Interviewer: This site on the HTH-type transcriptional repressor BluR mixes greasy helix faces, charges of both signs and a loop with exposed backbone. An antibody Fv has to cover all that without stranding polar groups away from water.

The target sequence is: MSGGERPRKSEQAFRTIGEVAEELGVAPHVLRFWETRFPQLRPLKRSGGRRYYRPEDVQLLREIRTLLYEEGFTIEGAKKHLKERRALARTEAAPAPDAASPHRQALLEEARRLRGLAAELRALLAAH

The starting heavy and light chains are: VH: EVTLKESGPALVKPTQTLTLTCTFSGFSFSTERVSIGWIRQPPGKALEWLANIFSNDVKRYNPSLKNRLTISKDTSKNQVVLTMTNMDPVDTATYYCARHDPFGFAVWGQGTMVTVSS VL: DIQMTQSPSSLSASVGDRVTITCLASEDIDGVLAWYQQKPGKAPKLLIYAADDLESGVPSRFSGSGSGTDYTLTISSLQPEDFATYYCQQDYSYPLTFGGGTKVEIK

Predicted structure:
């Protein structure tokens, strides 16, 4: 990242594979490999084969790098971790319970806590 | 240029504890998000993964040896240390440290031969 | 634990031959496989990662292929410096595990 003030591109700007590779400190072919192993990644491919990443893909790539390079996940562990997070996000995005109910709010808070514990347990199991 | 070098005793008696040090250069835990692993190879035999340590001090061990292994790092010295307790003649091997990319071990030290005998 | 079975355990070949070494994983490893070359008295050298990607500086006569549980290292035209032992390794799941090795000898 250059000497840094604010980002030069909009956070909603698409990023080329070269820009993302530079940001994450990985080679472009590593990003191509992740695309094939993490189905949540959905890059845009233009004619001539050039890849562009949406802001949400860039954020997911940052998370994948952190899991693999910093938190000691294998590919299998990272795939399981992201799959569980997506499943939990779908549960929270299901028709919102009418928010008036205190019991529904308490259940949602407990679900978030359990998700955090499950993530911690999966990290432990994937690491060992 | 990234390099790693193993150091430690060449000869260890049964039941003793082995301590090996990996000294590396060309990168640092303070400047990069990296992992260093230990792999051993008995003479004429296949490679066996022992342990990894990550920049953020996450540690991973081969479960067949987990109770015998401890891995640690000293970021200021660019060193990783492996300790293996209760050595036995079957632990005779060349011990390597290597920089680990999640796709494999990209740069290896030259290895250090450790013989366990009376 | 994912076991890696290499075949053959050894082979004899002449300079110029096409050599194929196989590696079978006991479970699907999703292409997260590396190949190493090791010469006597030396550390292993990474040749191929991610099943089919060549490490920098590795000659193009080396190639990798495969998916799921079945993986192959191919040397298209064997050179004198390629006589070595080759190992596969899965990096998909802990514990990280290596194949038993394939020794390539001069015929």
């Amino acid at each position: 990242m250059s000497g840094g003030e604010r980002p030069r591109k909009s956070e909603q700007a698409f990023r080329t594979i070269g820009e993302v590779a530079e940001e994450l400190g990985v080679a472009p072919h590593v990003l191509r490999f992740w695309e094939t192993r993490f189905p949540q990644l959905r890059p845009l491919k233009r004619s001539g084969g050039r890849r562009y990443y949406r802001p949400e893909d860039v954020q997911l790539l940052r998370e994948i790098r952190t899991l693999l390079y910093e938190e000691g996940f294998t590919i299998e562990g990272a795939k399981k971790h992201l799959k569980e997070r997506r499943a939990l996000a779908r549960t929270e995005a299901a028709p919102a319970p009418d928010a008036a109910s205190p019991h529904r709010q308490a259940l949602l808070e407990e679900a978030r806590r359990l998700r955090g514990l499950a993530a911690e347990l999966r990290a432990l199991l994937a690491a060992h | 240029e990234v390099t790693l070098k193993e150091s430690g005793p060449a000869l260890v008696k049964p039941t003793q504890t082995l301590t090996l040090t990996c000294t590396f250069s060309g990168f640092s835990f303070s400047t990069e998000r990296v992992s260093i692993g230990w792999i051993r190879q008995p003479p004429g035999k296949a490679l066996e993964w022992l342990a990894n340590i990550f920049s953020n001090d996450v540690k991973r061990y081969n479960p067949s040896l987990k109770n015998r292994l401890t891995i640690s790092k000293d970021t200021s010295k660019n060193q990783v240390v492996l300790t293996m307790t209760n050595m036995d003649p079957v632990d005779t091997a060349t011990y390597y440290c290597a920089r680990h990319d999640p796709f494999g071990f990209a740069v290896w030290g030259q290895g250090t031969m450790v013989t366990v005998s009376s | 634990d994912i076991q890696m079975t290499q075949s053959p355990s050894s082979l004899s070949a002449s300079v110029g031959d096409r050599v194929t070494i196989t590696c079978l994983a006991s479970e699907d490893i999703d292409g997260v496989l590396a190949w190493y070359q090791q010469k006597p008295g030396k550390a292993p050298k990474l040749l191929i990662y991610a099943a089919d990607d060549l490490e920098s500086g590795v000659p193009s006569r080396f190639s990798g292929s495969g998916s799921g549980t079945d993986y192959t290292l191919t040397i298209s035209s064997l050179q004198p410096e390629d006589f070595a032992t080759y190992y596969c390794q899965q990096d998909y799941s802990y514990p990280l595990t290596f194949g038993g090795g394939t020794k390539v000898e001069i015929k």

Designer: Every structure and binding effect here is a model's prediction, with no assay behind it. Residues marked heavy or light are the antibody's, the rest are the target's, and numbering is sequential along each chain. Each variant is built on the best design so far, the incumbent, and compared with it.

Interviewer: Take heavy Pro102 to Asn with light Asp91 to Ser. The proline rests on Leu68 and Tyr69, while the aspartate grazes Thr74 and Ile75. Is this a better or a worse binder?

Designer: A worse one, by prediction, so the start remains the incumbent. The variant has no reliable modelled placement, so contacts cannot explain why.

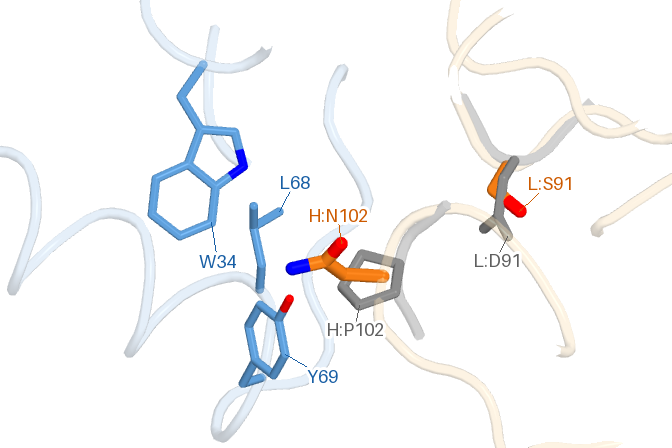
Heavy Pro102 to Asn and light Asp91 to Ser, overlaid on the earlier pose near Trp34, Leu68 and Tyr69, with old side chains gray, new ones orange and target residues blue. Each close-up shows one of several predicted models, with close polar atoms joined by dashes; the text follows the consensus of the predictions, so the two can differ.

Interviewer: Would heavy Phe54 to Arg with light Tyr94 to Val be worth keeping? Both rings touch Gly72, and the tyrosine also hydrogen-bonds to its backbone and meets Thr74.

Designer: No, predicted binding declines. The pose is uncertain, though removing both rings plausibly leaves the target loop poorly covered.

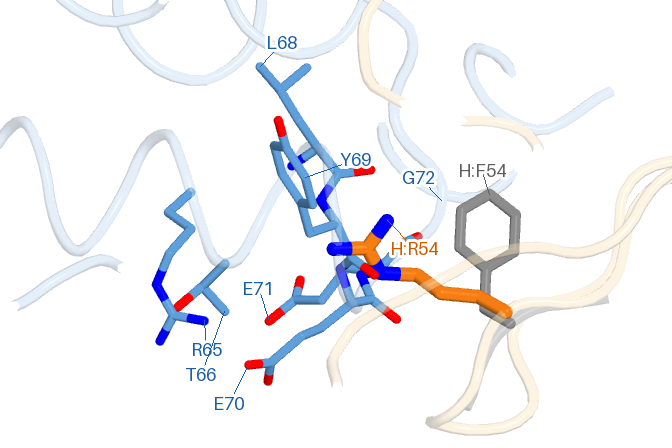
Heavy Phe54 to Arg, overlaid on the earlier pose near Tyr69, Glu70 and Gly72.

Interviewer: What's the verdict on heavy Phe103 to Leu with light Asp53 to His? The phenylalanine contacts Val30, Phe33 and Trp34; the aspartate has no steady partner.

Designer: Favorable: predicted binding is far stronger, and this becomes the incumbent. Leucine keeps Val30 and Phe33, while histidine lies against His29 and hydrogen-bonds to it. Either an easier hydrophobic fit or the added bond could be responsible.

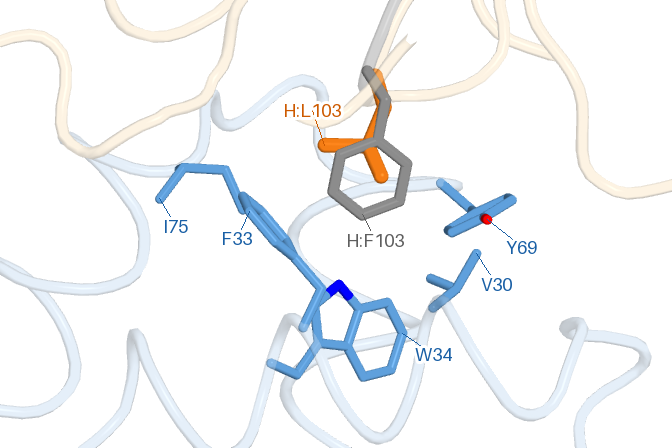
Heavy Phe103 to Leu beside Val30, Phe33 and Trp34.

Interviewer: Is binding lower or higher after heavy Arg33 to Tyr and heavy Pro102 to Asp? The arginine touches Arg65 and forms a salt bridge with Glu70; the proline covers Leu68 and Tyr69.

Designer: Far lower, as computed, with no dependable pose. I suspect a carboxylate is costly against those nonpolar side chains, and tyrosine cannot form the salt bridge.

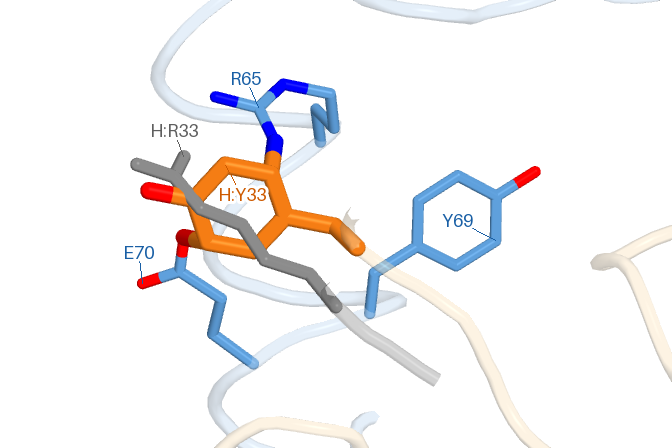
Heavy Arg33 to Tyr beside Arg65, Tyr69 and Glu70.

Interviewer: Consider heavy Asn56 to Trp with light Tyr92 to Arg. The asparagine bonds to Glu70's backbone. The tyrosine lies on Ile75 and Glu76, its backbone bonding to Thr74 and Glu76. Is affinity enhanced?

Designer: No, expected affinity is greatly diminished, and no clear pose emerges. Added bulk or charge may disturb the close approach that backbone hydrogen bonds need.

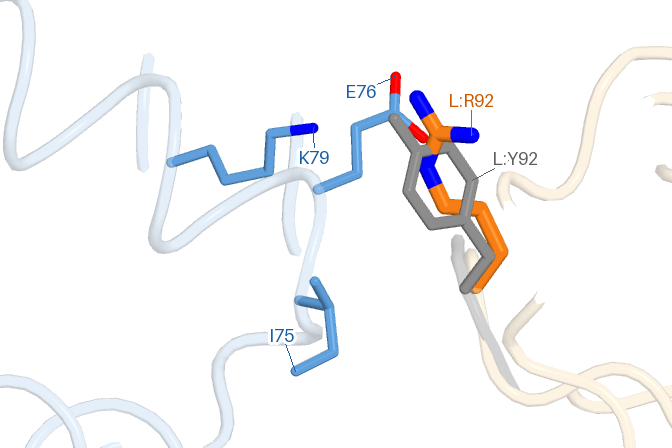
Light Tyr92 to Arg beside Ile75, Glu76 and Lys79.

Interviewer: Would heavy Val58 to Tyr with heavy Leu103 to Phe be a gain or a loss? Valine touches Glu71, and leucine meets Val30 and Phe33.

Designer: A large predicted loss. Tyrosine adds contact with Gly72 and bonds to the backbone of Ala127 and His128, and phenylalanine keeps leucine's partners, but light His53 loses its bond to His29. The larger rings may shift the antibody's seating.

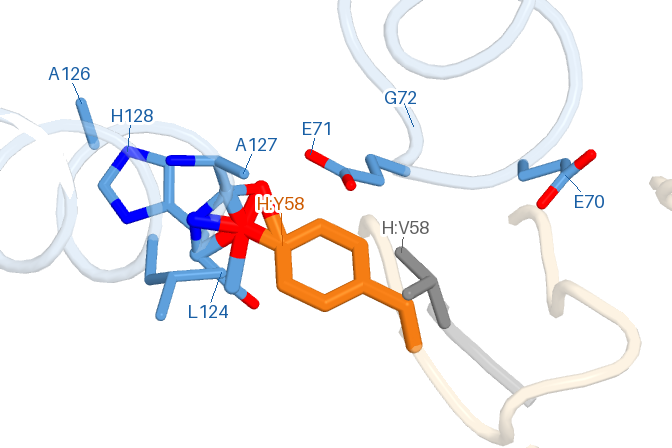
Heavy Val58 to Tyr beside Glu71, Gly72, Ala127 and His128.

Interviewer: Take heavy Phe54 to Asn with light Asp30 to Glu. The ring now spans Tyr69, Glu70 and Gly72; the aspartate pairs with Arg37 and Lys79. Better binder or worse?

Designer: Better in the prediction, and both mutations carry forward. Asparagine bonds to Glu70's backbone. Glutamate keeps both salt bridges and also lies against Lys79, so its reach may help, though neither change is isolated.

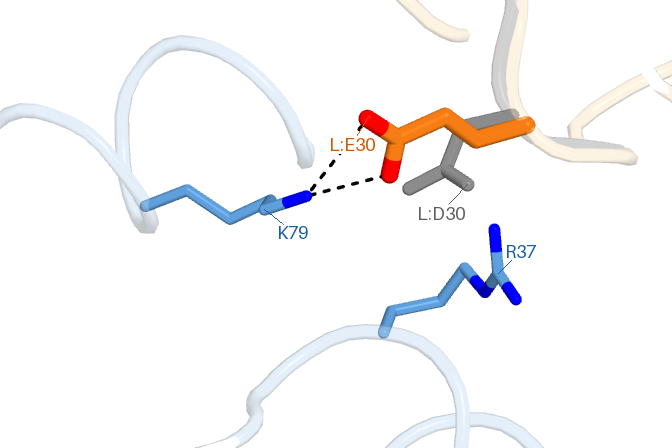
Light Asp30 to Glu beside Arg37 and Lys79.

Interviewer: Are heavy Pro102 to Phe and light Tyr94 to Asn worth adopting? Proline sits on Leu68 and Tyr69; tyrosine bonds to Gly72's backbone and touches Thr74 and His128.

Designer: No, computed binding falls sharply. Phenylalanine additionally reaches Trp34 and Ile75, but asparagine only brushes Thr74. Heavy Arg60 loses its bond to Glu71, light Glu30 its salt bridge to Arg37, and light His53 its bond to His29. Perhaps the new ring wedges the surfaces apart.

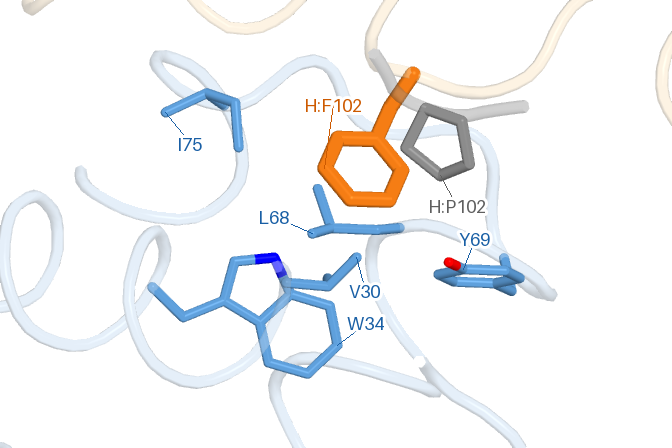
Heavy Pro102 to Phe beside Trp34, Leu68, Tyr69 and Ile75.

Interviewer: What's the verdict on heavy Arg33 to Tyr with light Glu30 to Ala? Arginine currently contacts Arg65 and Glu70, and glutamate bridges to Arg37 and Lys79.

Designer: Unfavorable: weaker modelled binding. Tyrosine retains only Glu70, and alanine only a backbone hydrogen bond to Arg37. The missing salt bridges are a likely cost.

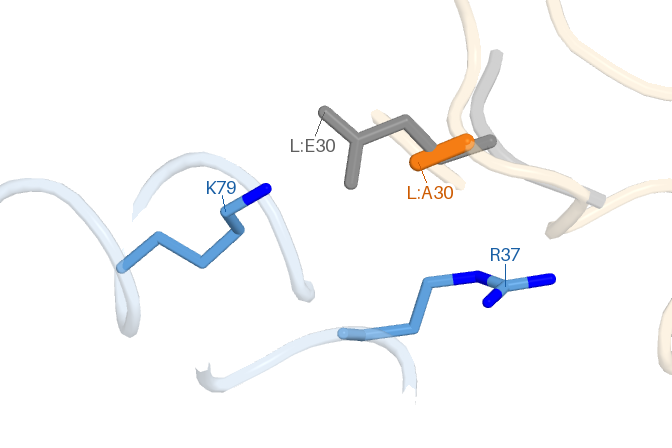
Light Glu30 to Ala beside Arg37 and Lys79.

Interviewer: Does binding go lower or higher with heavy Val58 to Ala and light His53 to Tyr? Valine meets Glu71, and histidine bonds to His29.

Designer: Lower, the model predicts. Both replacements keep those neighbors, but the His29 bond disappears, which may account for the decline. Heavy Asn54 also switches its bond from Glu70's backbone to Tyr69's.

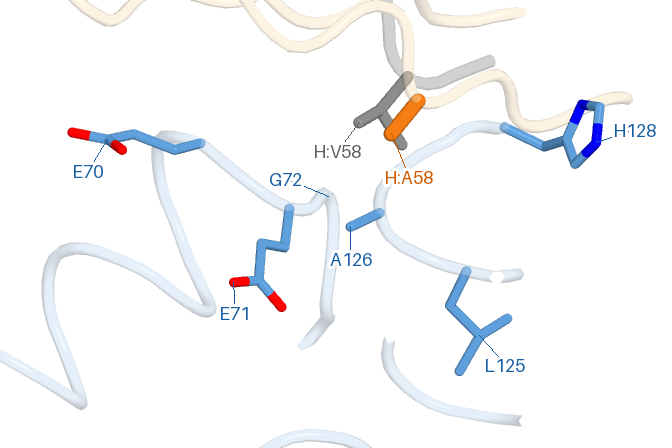
Heavy Val58 to Ala beside Glu70, Glu71 and Gly72.

Interviewer: Does heavy Arg60 to Gln with heavy Pro102 to Glu enhance affinity? Arginine bonds to the backbone of Glu71, Gly72 and Ala127, while proline rests on Leu68 and Tyr69.

Designer: No, predicted affinity is much diminished. Without a trustworthy pose, I can only infer that glutamine cannot reproduce arginine's network, or that glutamate suits the nonpolar patch poorly.

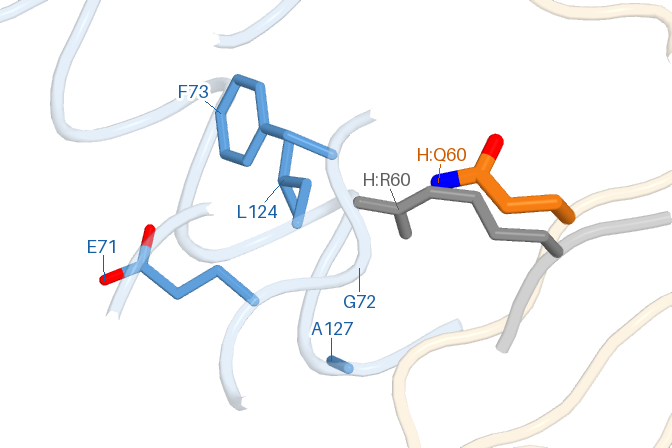
Heavy Arg60 to Gln beside Glu71, Gly72 and Ala127.

Interviewer: Heavy Val58 to Ser with light His53 to Tyr again alters the Glu71 contact and the His29 bond. Gain or loss?

Designer: A computed loss. Serine bonds to Glu71's backbone, but tyrosine touches His29 without bonding. Heavy Asn54 and heavy Arg60 lose their bonds to Glu70 and Gly72, respectively. The new bond apparently fails to repay those losses.

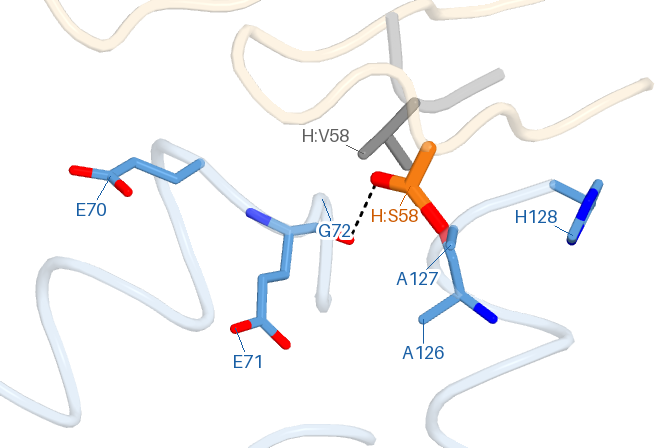
Heavy Val58 to Ser beside Glu70, Glu71 and Gly72.

Interviewer: Do heavy Arg33 to Tyr and light Asp91 to Glu make a better or worse binder? Arginine contacts Arg65 and Glu70; aspartate skims Thr74 and Ile75.

Designer: Neither; predicted binding is comparable, and the incumbent stays. Tyrosine keeps Glu70, and glutamate remains marginal. This suggests the arginine is replaceable, and that the earlier losses involving it owe more to the accompanying mutations.

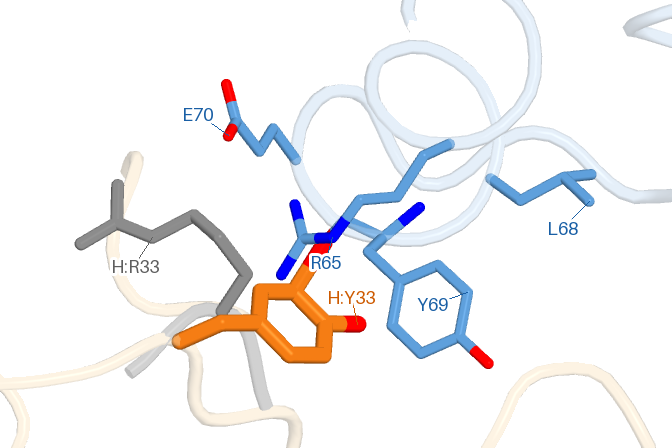
Heavy Arg33 to Tyr beside Arg65, Leu68, Tyr69 and Glu70.

Interviewer: Would heavy Val58 to Ser and heavy Pro102 to Asn be worth keeping? Valine leans on Glu71, and proline on Leu68 and Tyr69.

Designer: No, expected binding drops steeply. Serine again bonds to Glu71's backbone, but asparagine keeps only Leu68, and light His53 loses its His29 bond. Proline's rigidity may help hold its loop in shape.

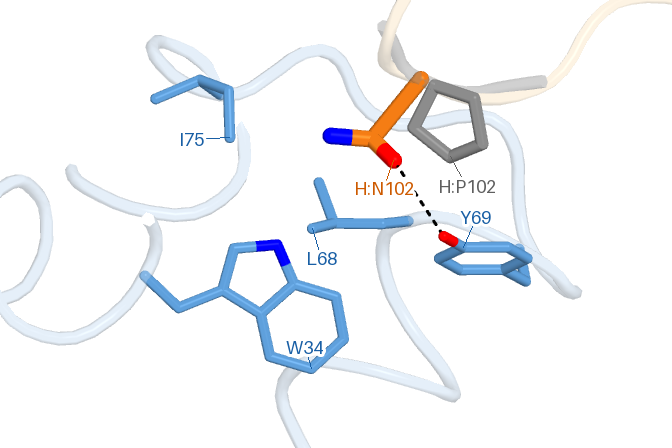
Heavy Pro102 to Asn near Leu68 and Tyr69, with the old binder overlaid on the new pose.

Interviewer: What's the verdict on heavy Asn54 to Phe with light Asp91 to Thr? Asparagine bonds to Glu70's backbone, and aspartate scarcely reaches Thr74 and Ile75.

Designer: Favorable: stronger predicted binding, and a new incumbent. Phenylalanine covers Tyr69, Glu70 and Gly72 again, while threonine just brushes Thr74. Heavy Asp101 gains a bond to Tyr69, though light Ser93 sits less snugly on Glu76. Since the opposite swap at heavy 54 also accompanies a gain, shedding the aspartate's charge may matter, but that is unproven.

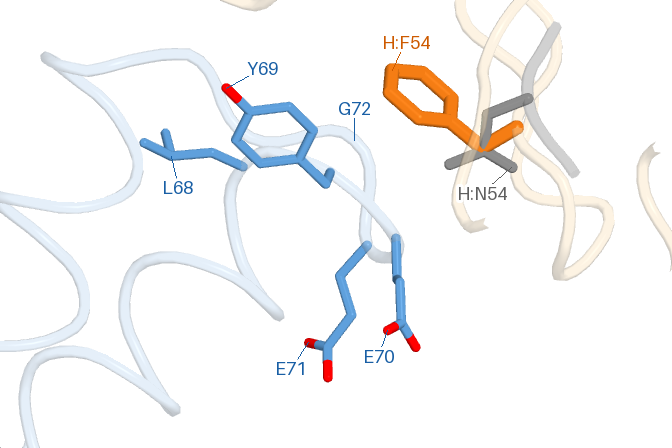
Heavy Asn54 to Phe beside Tyr69, Glu70 and Gly72.

Interviewer: Is binding lower or higher after heavy Arg60 to Tyr and light Tyr92 to Lys? Arginine bonds to the backbone of Glu71 and Gly72. Tyrosine covers Ile75 and Glu76, with backbone bonds to Thr74 and Glu76.

Designer: Far lower in the model, so the incumbent stands. The pose is unresolved, but both mutations plausibly loosen the hold on that stretch of target.

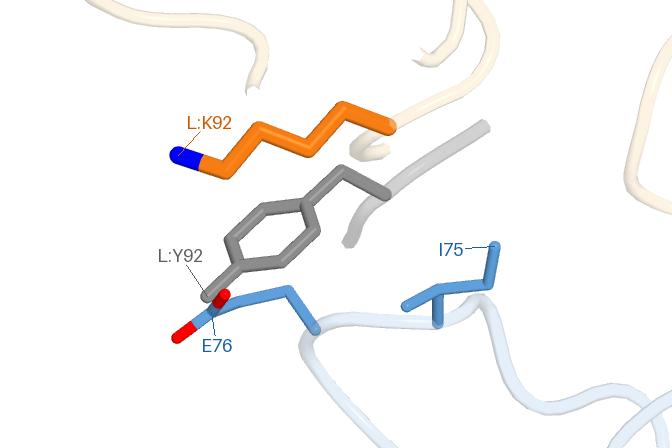
Light Tyr92 to Lys beside Ile75 and Glu76.

Interviewer: Which design comes out best overall?

Designer: The one carrying heavy Phe103 to Leu, light Asp30 to Glu, light Asp53 to His and light Asp91 to Thr, with heavy Phe54 restored. It is predicted to bind far better than the start, through a confidently modelled interface.

Its sequences are: VH: EVTLKESGPALVKPTQTLTLTCTFSGFSFSTERVSIGWIRQPPGKALEWLANIFSNDVKRYNPSLKNRLTISKDTSKNQVVLTMTNMDPVDTATYYCARHDPLGFAVWGQGTMVTVSS VL: DIQMTQSPSSLSASVGDRVTITCLASEDIEGVLAWYQQKPGKAPKLLIYAADHLESGVPSRFSGSGSGTDYTLTISSLQPEDFATYYCQQTYSYPLTFGGGTKVEIK

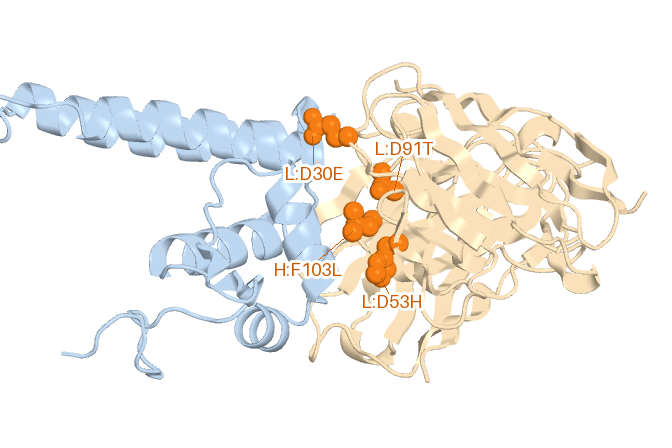
The whole final complex, with the target pale blue, the binder pale orange and side chains that differ from the start as orange spheres.

Interviewer: What does this target want from a binder?

Designer: Mutations come in pairs here, so individual preferences are inferences. The predictions favor compact nonpolar residues against the helices: heavy Pro102 on Leu68 and Tyr69, and heavy Leu103 on Val30 and Phe33. Around them, they favor light His53 bonding to His29 and an acid, light Glu30, facing Arg37 and Lys79.

From Glu70 to Glu76, they favor hydrogen-bond donors for the target backbone, namely heavy Asn56, heavy Arg60 and light Tyr94, along with the ring of light Tyr92. Heavy 33, heavy 54 and light 91 appear more tolerant, while no variant replacing heavy Val58 comes out ahead. The predictions argue against charge, polarity or bulk at heavy 102, positive charge at light 92, and larger rings that add local contacts at the expense of hydrogen bonds elsewhere.